# Mutating a nanobody against a plasmid stabilization protein

The target is a plasmid stabilization protein from Chitinophagaceae, or possibly one domain of it.

Target sequence: MGFQVLIKQEAHEDALAAYNYYEEKQAGLGERFLESLLNRYRQLSENPMANGFIAEDPLGVLRDVRLKRYPYVVVYEIIDQEVIVYAVHNTYRNPQNKLRKV

Starting nanobody, numbered sequentially along the chain: QVQLQESGGGLVQAGGSLRLSCAASGSISSTYFMGWYRQAPGKEREFVAAINREGILFYADSVKGRFTISRDNAKNTVYLQMNSLKPEDTAVYYCAVLRFLTLEPDYWGQGTQVTVSS

Here is the predicted structure of the unmutated complex.
Amino acid sequence: MGFQVLIKQEAHEDALAAYNYYEEKQAGLGERFLESLLNRYRQLSENPMANGFIAEDPLGVLRDVRLKRYPYVVVYEIIDQEVIVYAVHNTYRNPQNKLRKV
Amino acid sequence: QVQLQESGGGLVQAGGSLRLSCAASGSISSTYFMGWYRQAPGKEREFVAAINREGILFYADSVKGRFTISRDNAKNTVYLQMNSLKPEDTAVYYCAVLRFLTLEPDYWGQGTQVTVSS
Repeated sequence: MGFQVLIKQEAHEDALAAYNYYEEKQAGLGERFLESLLNRYRQLSENPMANGFIAEDPLGVLRDVRLKRYPYVVVYEIIDQEVIVYAVHNTYRNPQNKLRKV
Repeated sequence: QVQLQESGGGLVQAGGSLRLSCAASGSISSTYFMGWYRQAPGKEREFVAAINREGILFYADSVKGRFTISRDNAKNTVYLQMNSLKPEDTAVYYCAVLRFLTLEPDYWGQGTQVTVSS
């Protein structure tokens, strides 16, 4: 049995911003971005321990995984049988935003 | 070609619970979510929760910890378990099929009234 993946509101808003950015570049490109993101969420539901910890996380609990073909990382934590996704961070942006969970 | 049927609304005392159901007929793409929005009188419709076939979840912050969304893929039905209800949860609750939160949902249900009395 896999893990239940919970997307926090801020992570969803990150993904929507990326979607809108890619749609502005080319119609349909945002949809391809969302497909790549959902594939990564699916992989997290199956094996979230496969990815390493974020070295800068003072609590030592956050992990990230990069999207295939896009400069974004999914920032998440494993709690019991849940994967909590806190951010979908653009790697060309300020890295402090990766750690903005409360 | 997707039809959504909500049920389970009603009147409940504050602190109580209700369970909403939404059954879908027709074909829904595997990349889409089913979920719930709500609209209180005089307010804009707001997102509540969504889930896809694989169990990936979204919740609005205002309901996190009190509401639980779940899905029965065999029945093509989603459920919203609403606990610790407050008068501010009073609204018409709409089932929706959506790609992502702030994109316009592709399909809407007719709505079911939830009224939470003090």

All structures here are computer models, and every effect on binding is predicted from them rather than measured.

## Step 1: F33H, E54D and L101M

The starting nanobody is the current lead. Its F33, in CDR1, packs against target L38, and E54, in CDR2, lies against target R42. In CDR3, L101 touches target H12 and hydrogen-bonds to it through the backbone.

The triple mutant is predicted to bind worse and is dropped. It has no reliable pose from which to read new contacts. A more polar histidine may suit the target leucine poorly, but any of the mutations could be responsible.

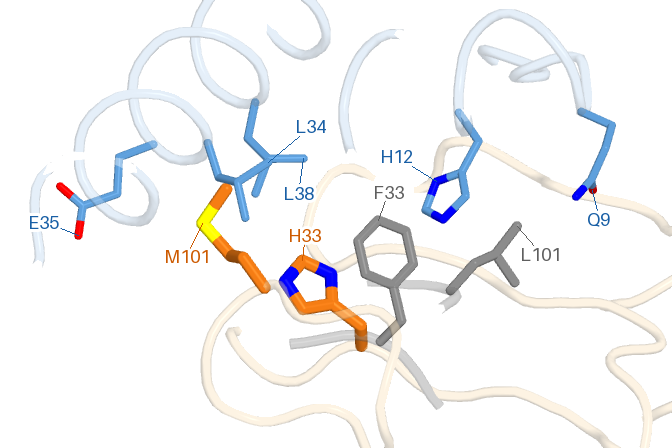
L101M and F33H are overlaid on the lead's pose near target H12, L34 and L38, with old side chains gray, new ones orange and target residues blue. The close-ups each come from a single predicted structure, whose polar contacts are dashed; the description keeps to bonds found in a majority of the models.

## Step 2: I56L and R99T

Binder I56, in CDR2, nestles against target V5, I7 and Y41. R99, in CDR3, only grazes target Y19 and E31.

Predicted binding is worse, and the model cannot place this variant with confidence. Leucine branches farther from the backbone than isoleucine and may fit differently, while threonine gives up a positive charge near target E31.

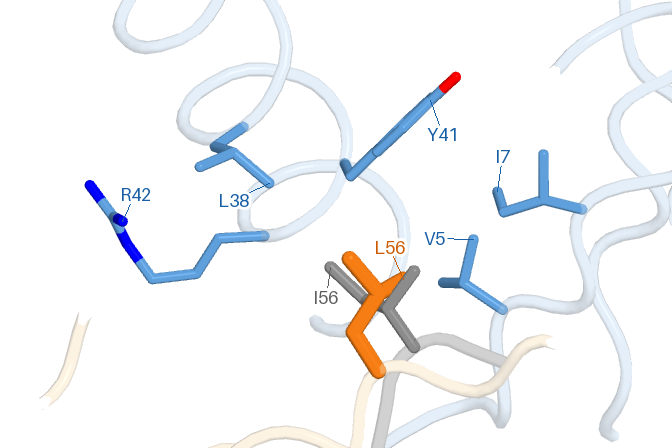
I56L is shown with target V5, I7 and Y41.

## Step 3: F33L and L101Y

These mutations replace the binder's ring against target L38 and its leucine against target H12.

The pair is predicted to bind worse, with no dependable pose. Leucine keeps position 33 hydrophobic, so that property alone may not suffice, or tyrosine may be too bulky at 101.

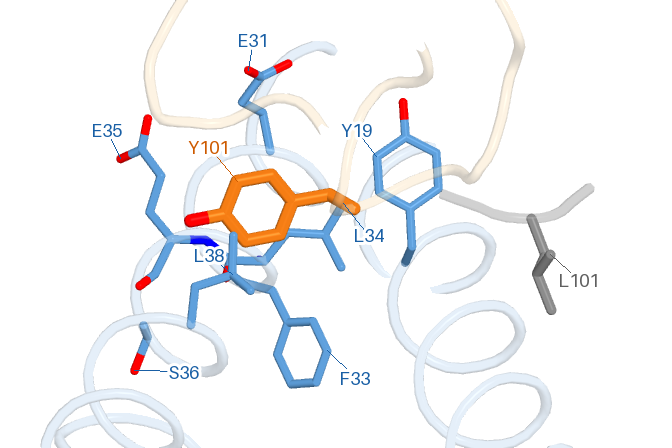
L101Y is overlaid on the lead's pose near target Y19, E31 and L34.

## Step 4: F33K, E54S and F58W

Binder F33 and E54 contact target L38 and R42, respectively, while F58, in CDR2, rests on target I7.

This combination is also predicted to bind worse, and its placement is uncertain. A charge beside a leucine, the loss of an acid beside an arginine and a larger ring at 58 are all plausible costs.

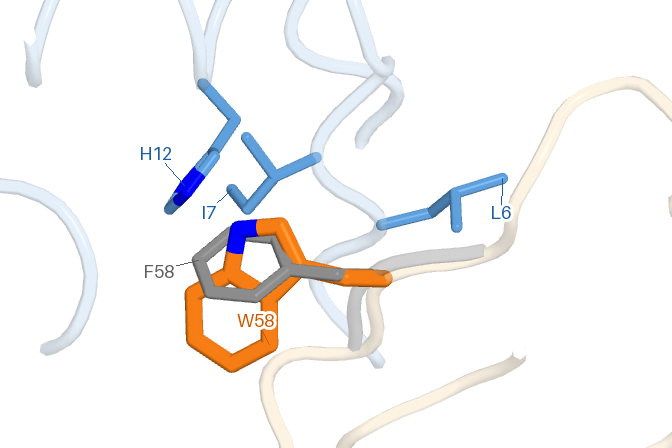
F58W is overlaid on the lead's pose beside target L6, I7 and H12.

## Step 5: E54R and L103M

Binder E54 sits against target R42, and L103, in CDR3, leans on target Y19.

The prediction is for worse binding, so the starting nanobody remains the current lead. No trustworthy pose emerges. Repulsion between the new arginine and target R42 is a reasonable guess, though L103M may contribute.

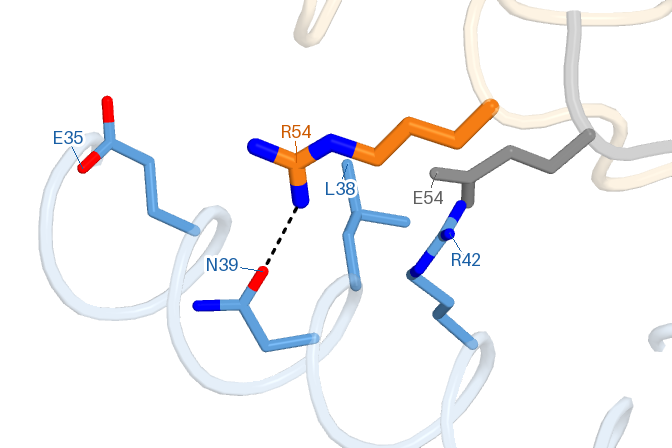
E54R is shown with target E35, L38, N39 and R42.

## Step 6: F58Y, F100L and L101Y

Binder F58 touches target I7, while the CDR3 neighbors F100 and L101 touch target L34 and H12, respectively.

The variant is predicted to bind worse and finds no convincing pose. Removing a ring at 100 while adding one at 101 may spoil the loop's fit against the target's helices, and the added hydroxyl at 58 could also interfere.

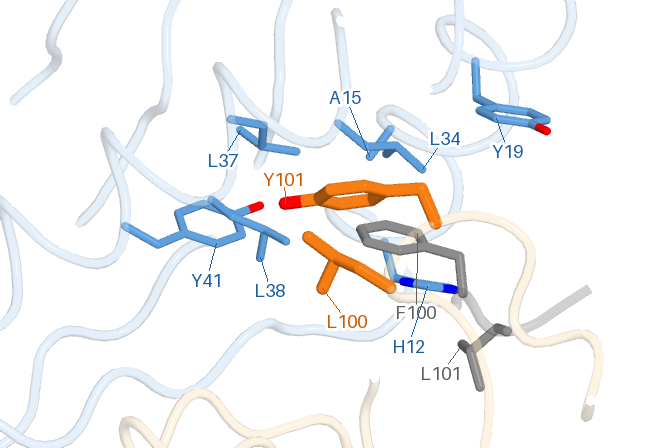
L101Y and F100L are overlaid on the lead's pose near target H12, Y19, L34 and L38.

## Step 7: T31N and Y32R

Both positions lie in the binder's CDR1. T31 brushes target L38, and Y32 makes no lasting contact.

This variant is predicted to bind better and becomes the current lead, carrying both mutations forward. N31 still only brushes L38, and R32 has no steady partner. Elsewhere, binder G55 gains a backbone hydrogen bond with target V5, and binder D61 meets target Q9. The benefit may be indirect, through the way the loops settle, since the mutated residues' own contacts do not explain it.

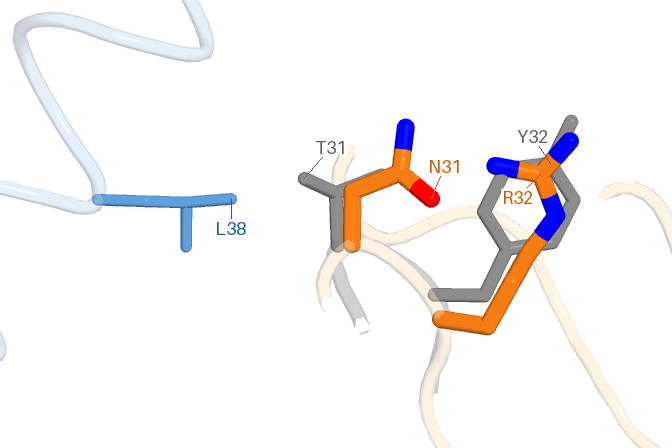
T31N and Y32R are shown with target L38.

## Step 8: I56T and L57I

In the current lead, I56 packs against target I7 and Y41. L57 touches target Q4 and L6, and its backbone hydrogen-bonds to those of V5 and I7, pairing CDR2 with a target strand.

Predicted binding is about the same, and neither mutation is kept. I57 preserves the leucine's contacts, while T56 touches target V5 and I7 but leaves Y41. The binder also loses the G55 hydrogen bond and a salt bridge from E54 to target R42. Threonine and isoleucine both branch at the beta carbon, a shape that suits strands and may help preserve the main pairing.

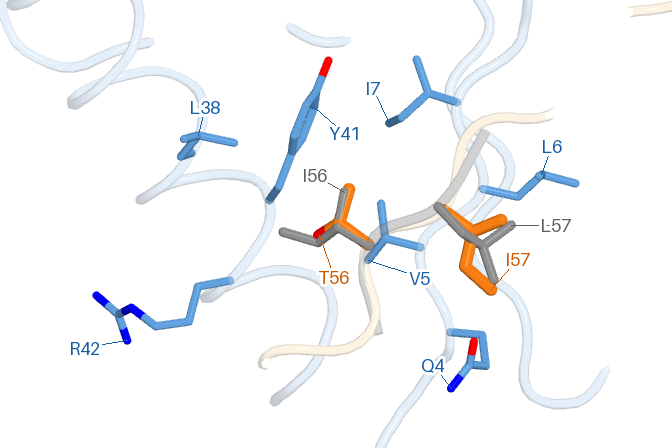
L57I and I56T are shown with target Q4, V5, L6, I7 and Y41.

## Step 9: I56Y and R99I

Binder I56 contacts target I7 and Y41, and R99 forms a salt bridge with target E31 in the current lead.

The result is predicted to bind far worse, with no reliable pose. Tyrosine may crowd the space beside the target strand, and isoleucine cannot make the salt bridge.

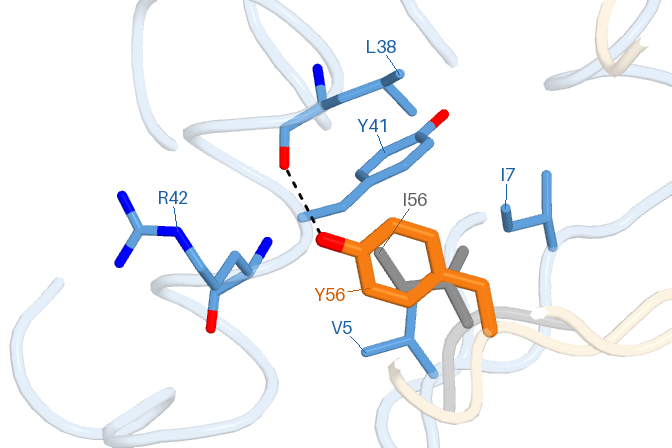
I56Y is shown with target V5, I7, Y41 and R42.

## Step 10: I56M and L57S

Binder I56 packs against target I7 and Y41, while L57 covers Q4 and L6 and pairs with the strand's backbone.

Here too, binding is predicted to be far worse, and the model settles on no clear arrangement. Flexible methionine and small, polar serine may remove the packing that holds the paired strands together.

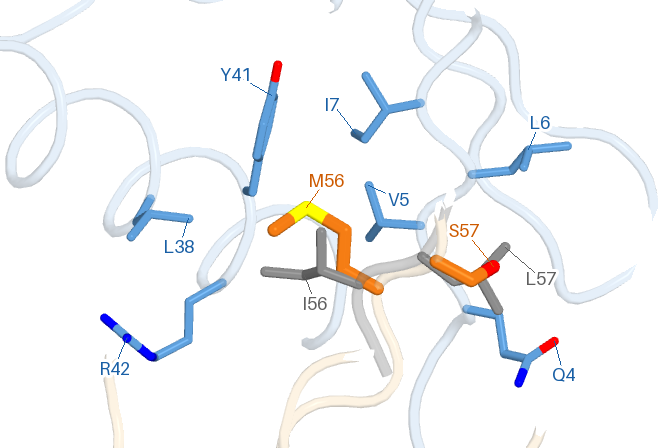
I56M and L57S are overlaid on the lead's pose near target Q4, V5, L6, I7 and Y41.

## Step 11: G55S and F58M

In CDR2, G55 makes a backbone hydrogen bond with target V5, and F58 lies against target I7 and H12.

The double mutant is predicted to bind far better and takes over as the current lead. S55 keeps the hydrogen bond and adds packing against target Q4, while M58 retains both of the ring's partners. Serine may steady the backbone where glycine leaves it flexible, and a slimmer side chain may fit better at 58. The gain cannot be divided between them.

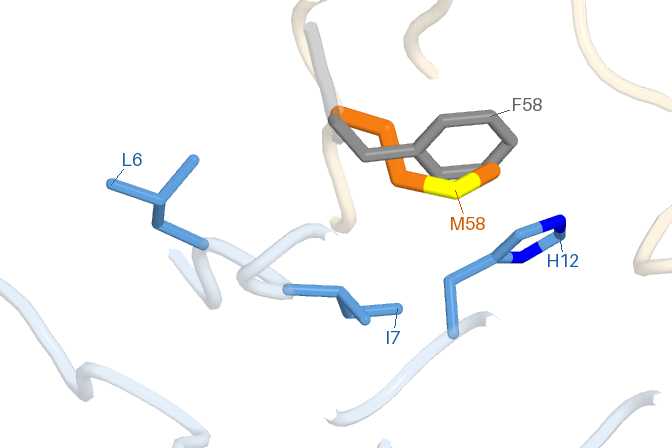
F58M is shown with target L6, I7 and H12.

## Step 12: F33Y, N52L and L57I

Binder F33 now only skims target L38, and N52, in CDR2, has no steady contact. L57 touches target Q4 and L6 and pairs with V5 and I7.

These mutations are predicted to make binding worse and are discarded. Y33 has no lasting partner, L52 reaches target L38, and I57 keeps the leucine's contacts. Binder M58 gains target Q9, but E54 loses its packing and salt bridge with target R42, and S55 slips off target Q4. The new hydrophobic contact may come at the price of shifting CDR2.

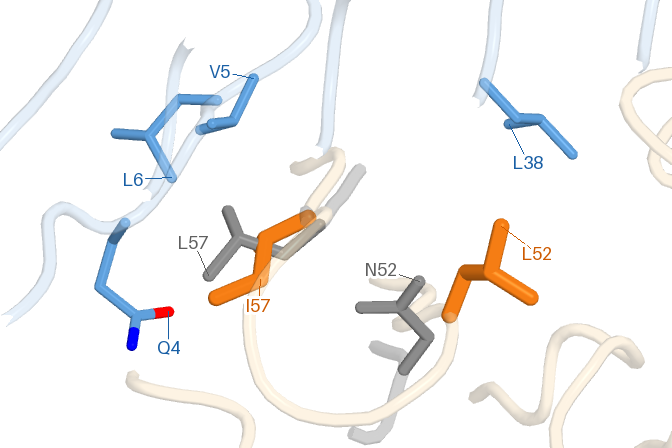
L57I and N52L are shown with target Q4, V5, L6 and L38.

## Step 13: S55G and L57I

Binder S55 touches target Q4 and hydrogen-bonds to the backbone of V5. L57 continues that pairing and covers target Q4 and L6.

This variant is predicted to bind far worse. G55 only grazes Q4 and V5, without the hydrogen bond, and binder T102 loses target Y19. Because I57 again preserves its contacts, the return to flexible glycine is the likelier cause, though it is not tested alone.

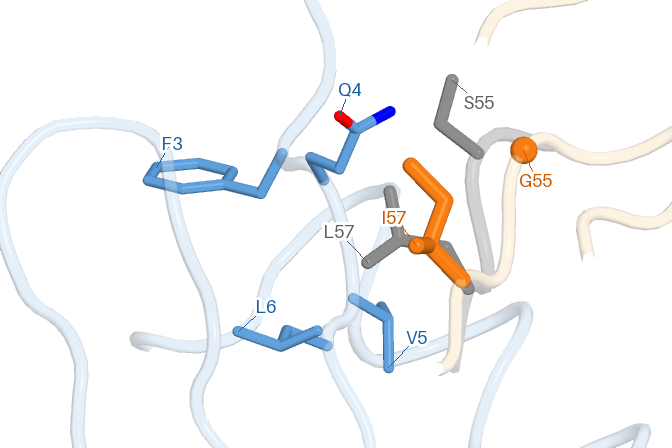
L57I and S55G are shown with target F3, Q4, V5 and L6.

## Step 14: I56R, L57K and L103I

In the current lead, I56 packs against target V5, I7, Y41 and R42, L57 lies along the target strand, and L103 touches target H12.

Far worse binding is predicted, and the pose is uncertain. Two long, charged side chains probably suit this largely hydrophobic patch poorly, especially with target R42 nearby. The effect of L103I cannot be separated out.

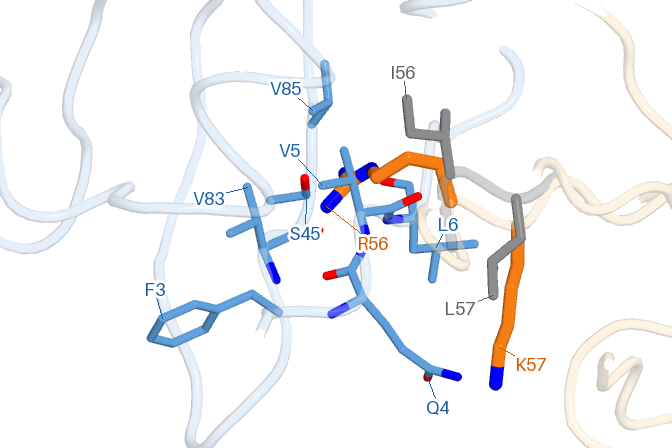
I56R and L57K are overlaid on the lead's pose near target F3, Q4, V5 and L6.

## Step 15: M58L, L98I and L101V

Binder M58 touches target I7 and H12, while L98, in CDR3, has no steady contact. L101 packs against target A15, Y19 and L34 and makes a backbone hydrogen bond to H12.

The variant is predicted to bind better, and all three mutations pass into the current lead. V101 keeps the leucine's contacts and adds packing against target H12 and L16, and binder F100 also reaches H12. L58 touches only H12, I98 still has no steady partner, and the salt bridge from binder E54 to target R42 disappears. Compact valine may let CDR3 sit closer to the helix, although the other mutations could share the credit.

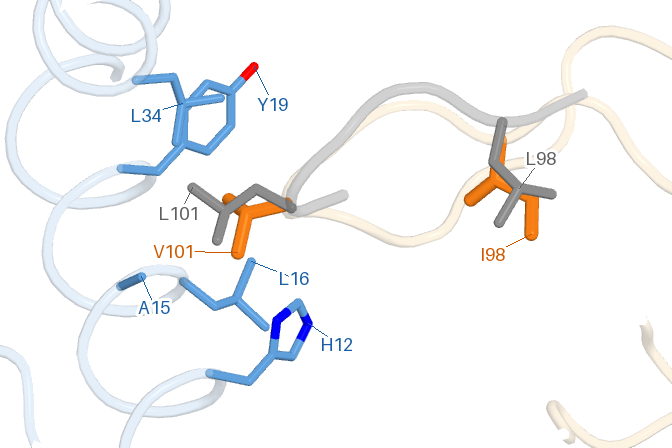
L101V and L98I are shown with target H12, A15, L16, Y19 and L34.

## Step 16: S55G, L57T and V101L

Binder S55 and L57 pair with the target strand, both touching Q4 and L57 also touching L6. V101 sits among target H12, A15, L16, Y19 and L34.

The triple mutant is predicted to bind far worse, so the current lead stands. G55 loses its hydrogen bond. T57 keeps the backbone pairing and adds a hydrogen bond to the backbone of target V5, but no longer packs against Q4 or L6. L101 gives up packing against target H12 and L16, and binder F100 leaves H12. The extra hydrogen bond apparently cannot offset looser packing in both loops.

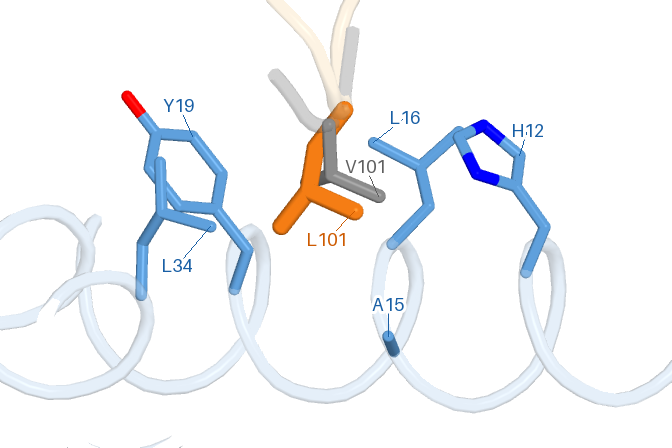
V101L is shown with target H12, A15, L16, Y19 and L34.

## The final design

The best design overall comes from step 15 and carries T31N, Y32R, G55S, F58L, L98I and L101V. It is predicted to bind far better than the starting nanobody, with a confidently modelled interface.

Final sequence: QVQLQESGGGLVQAGGSLRLSCAASGSISSNRFMGWYRQAPGKEREFVAAINRESILLYADSVKGRFTISRDNAKNTVYLQMNSLKPEDTAVYYCAVIRFVTLEPDYWGQGTQVTVSS

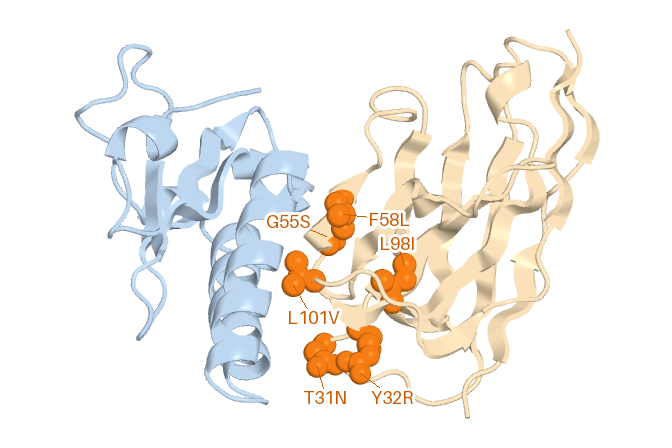
The final complex is shown with the target pale blue, the binder pale orange and the side chains that differ from the start as orange spheres.

## What this target wants from a binder

The predictions favor a CDR2 that pairs with the target strand at V5 and I7 through the backbones of binder positions 55 and 57. They favor serine over glycine at 55, a beta-branched residue at 56, and leucine at 57, where isoleucine makes the same contacts. In the final model, binder I56 packs against target V5, I7 and Y41, and Y59 against target L6. Methionine or leucine at 58 appears in designs with better predicted binding.

Against the helices, the predictions favor hydrophobic CDR3 residues of the right size. Binder F100 spans target I7, H12, L34, L38 and Y41, while the small V101 fits among H12, A15, L16, Y19 and L34. T102 and L103 add contacts with target Y19 and H12, respectively.

Around this core, the final model keeps binder F33 on target L38, R99 in a salt bridge with target E31, and E54 against target R42, where a salt bridge seems dispensable. The CDR1 pair N31 and R32 is favored despite making little contact. Framework K64 lies near the like-charged target K8, a possible weakness that no step tests.

The predictions argue against bulky or charged residues at 56, small polar or charged ones at 57, larger rings at 58, tyrosine at 101 and replacing F33. Every variant combines mutations, so these preferences are inferred from patterns across the steps.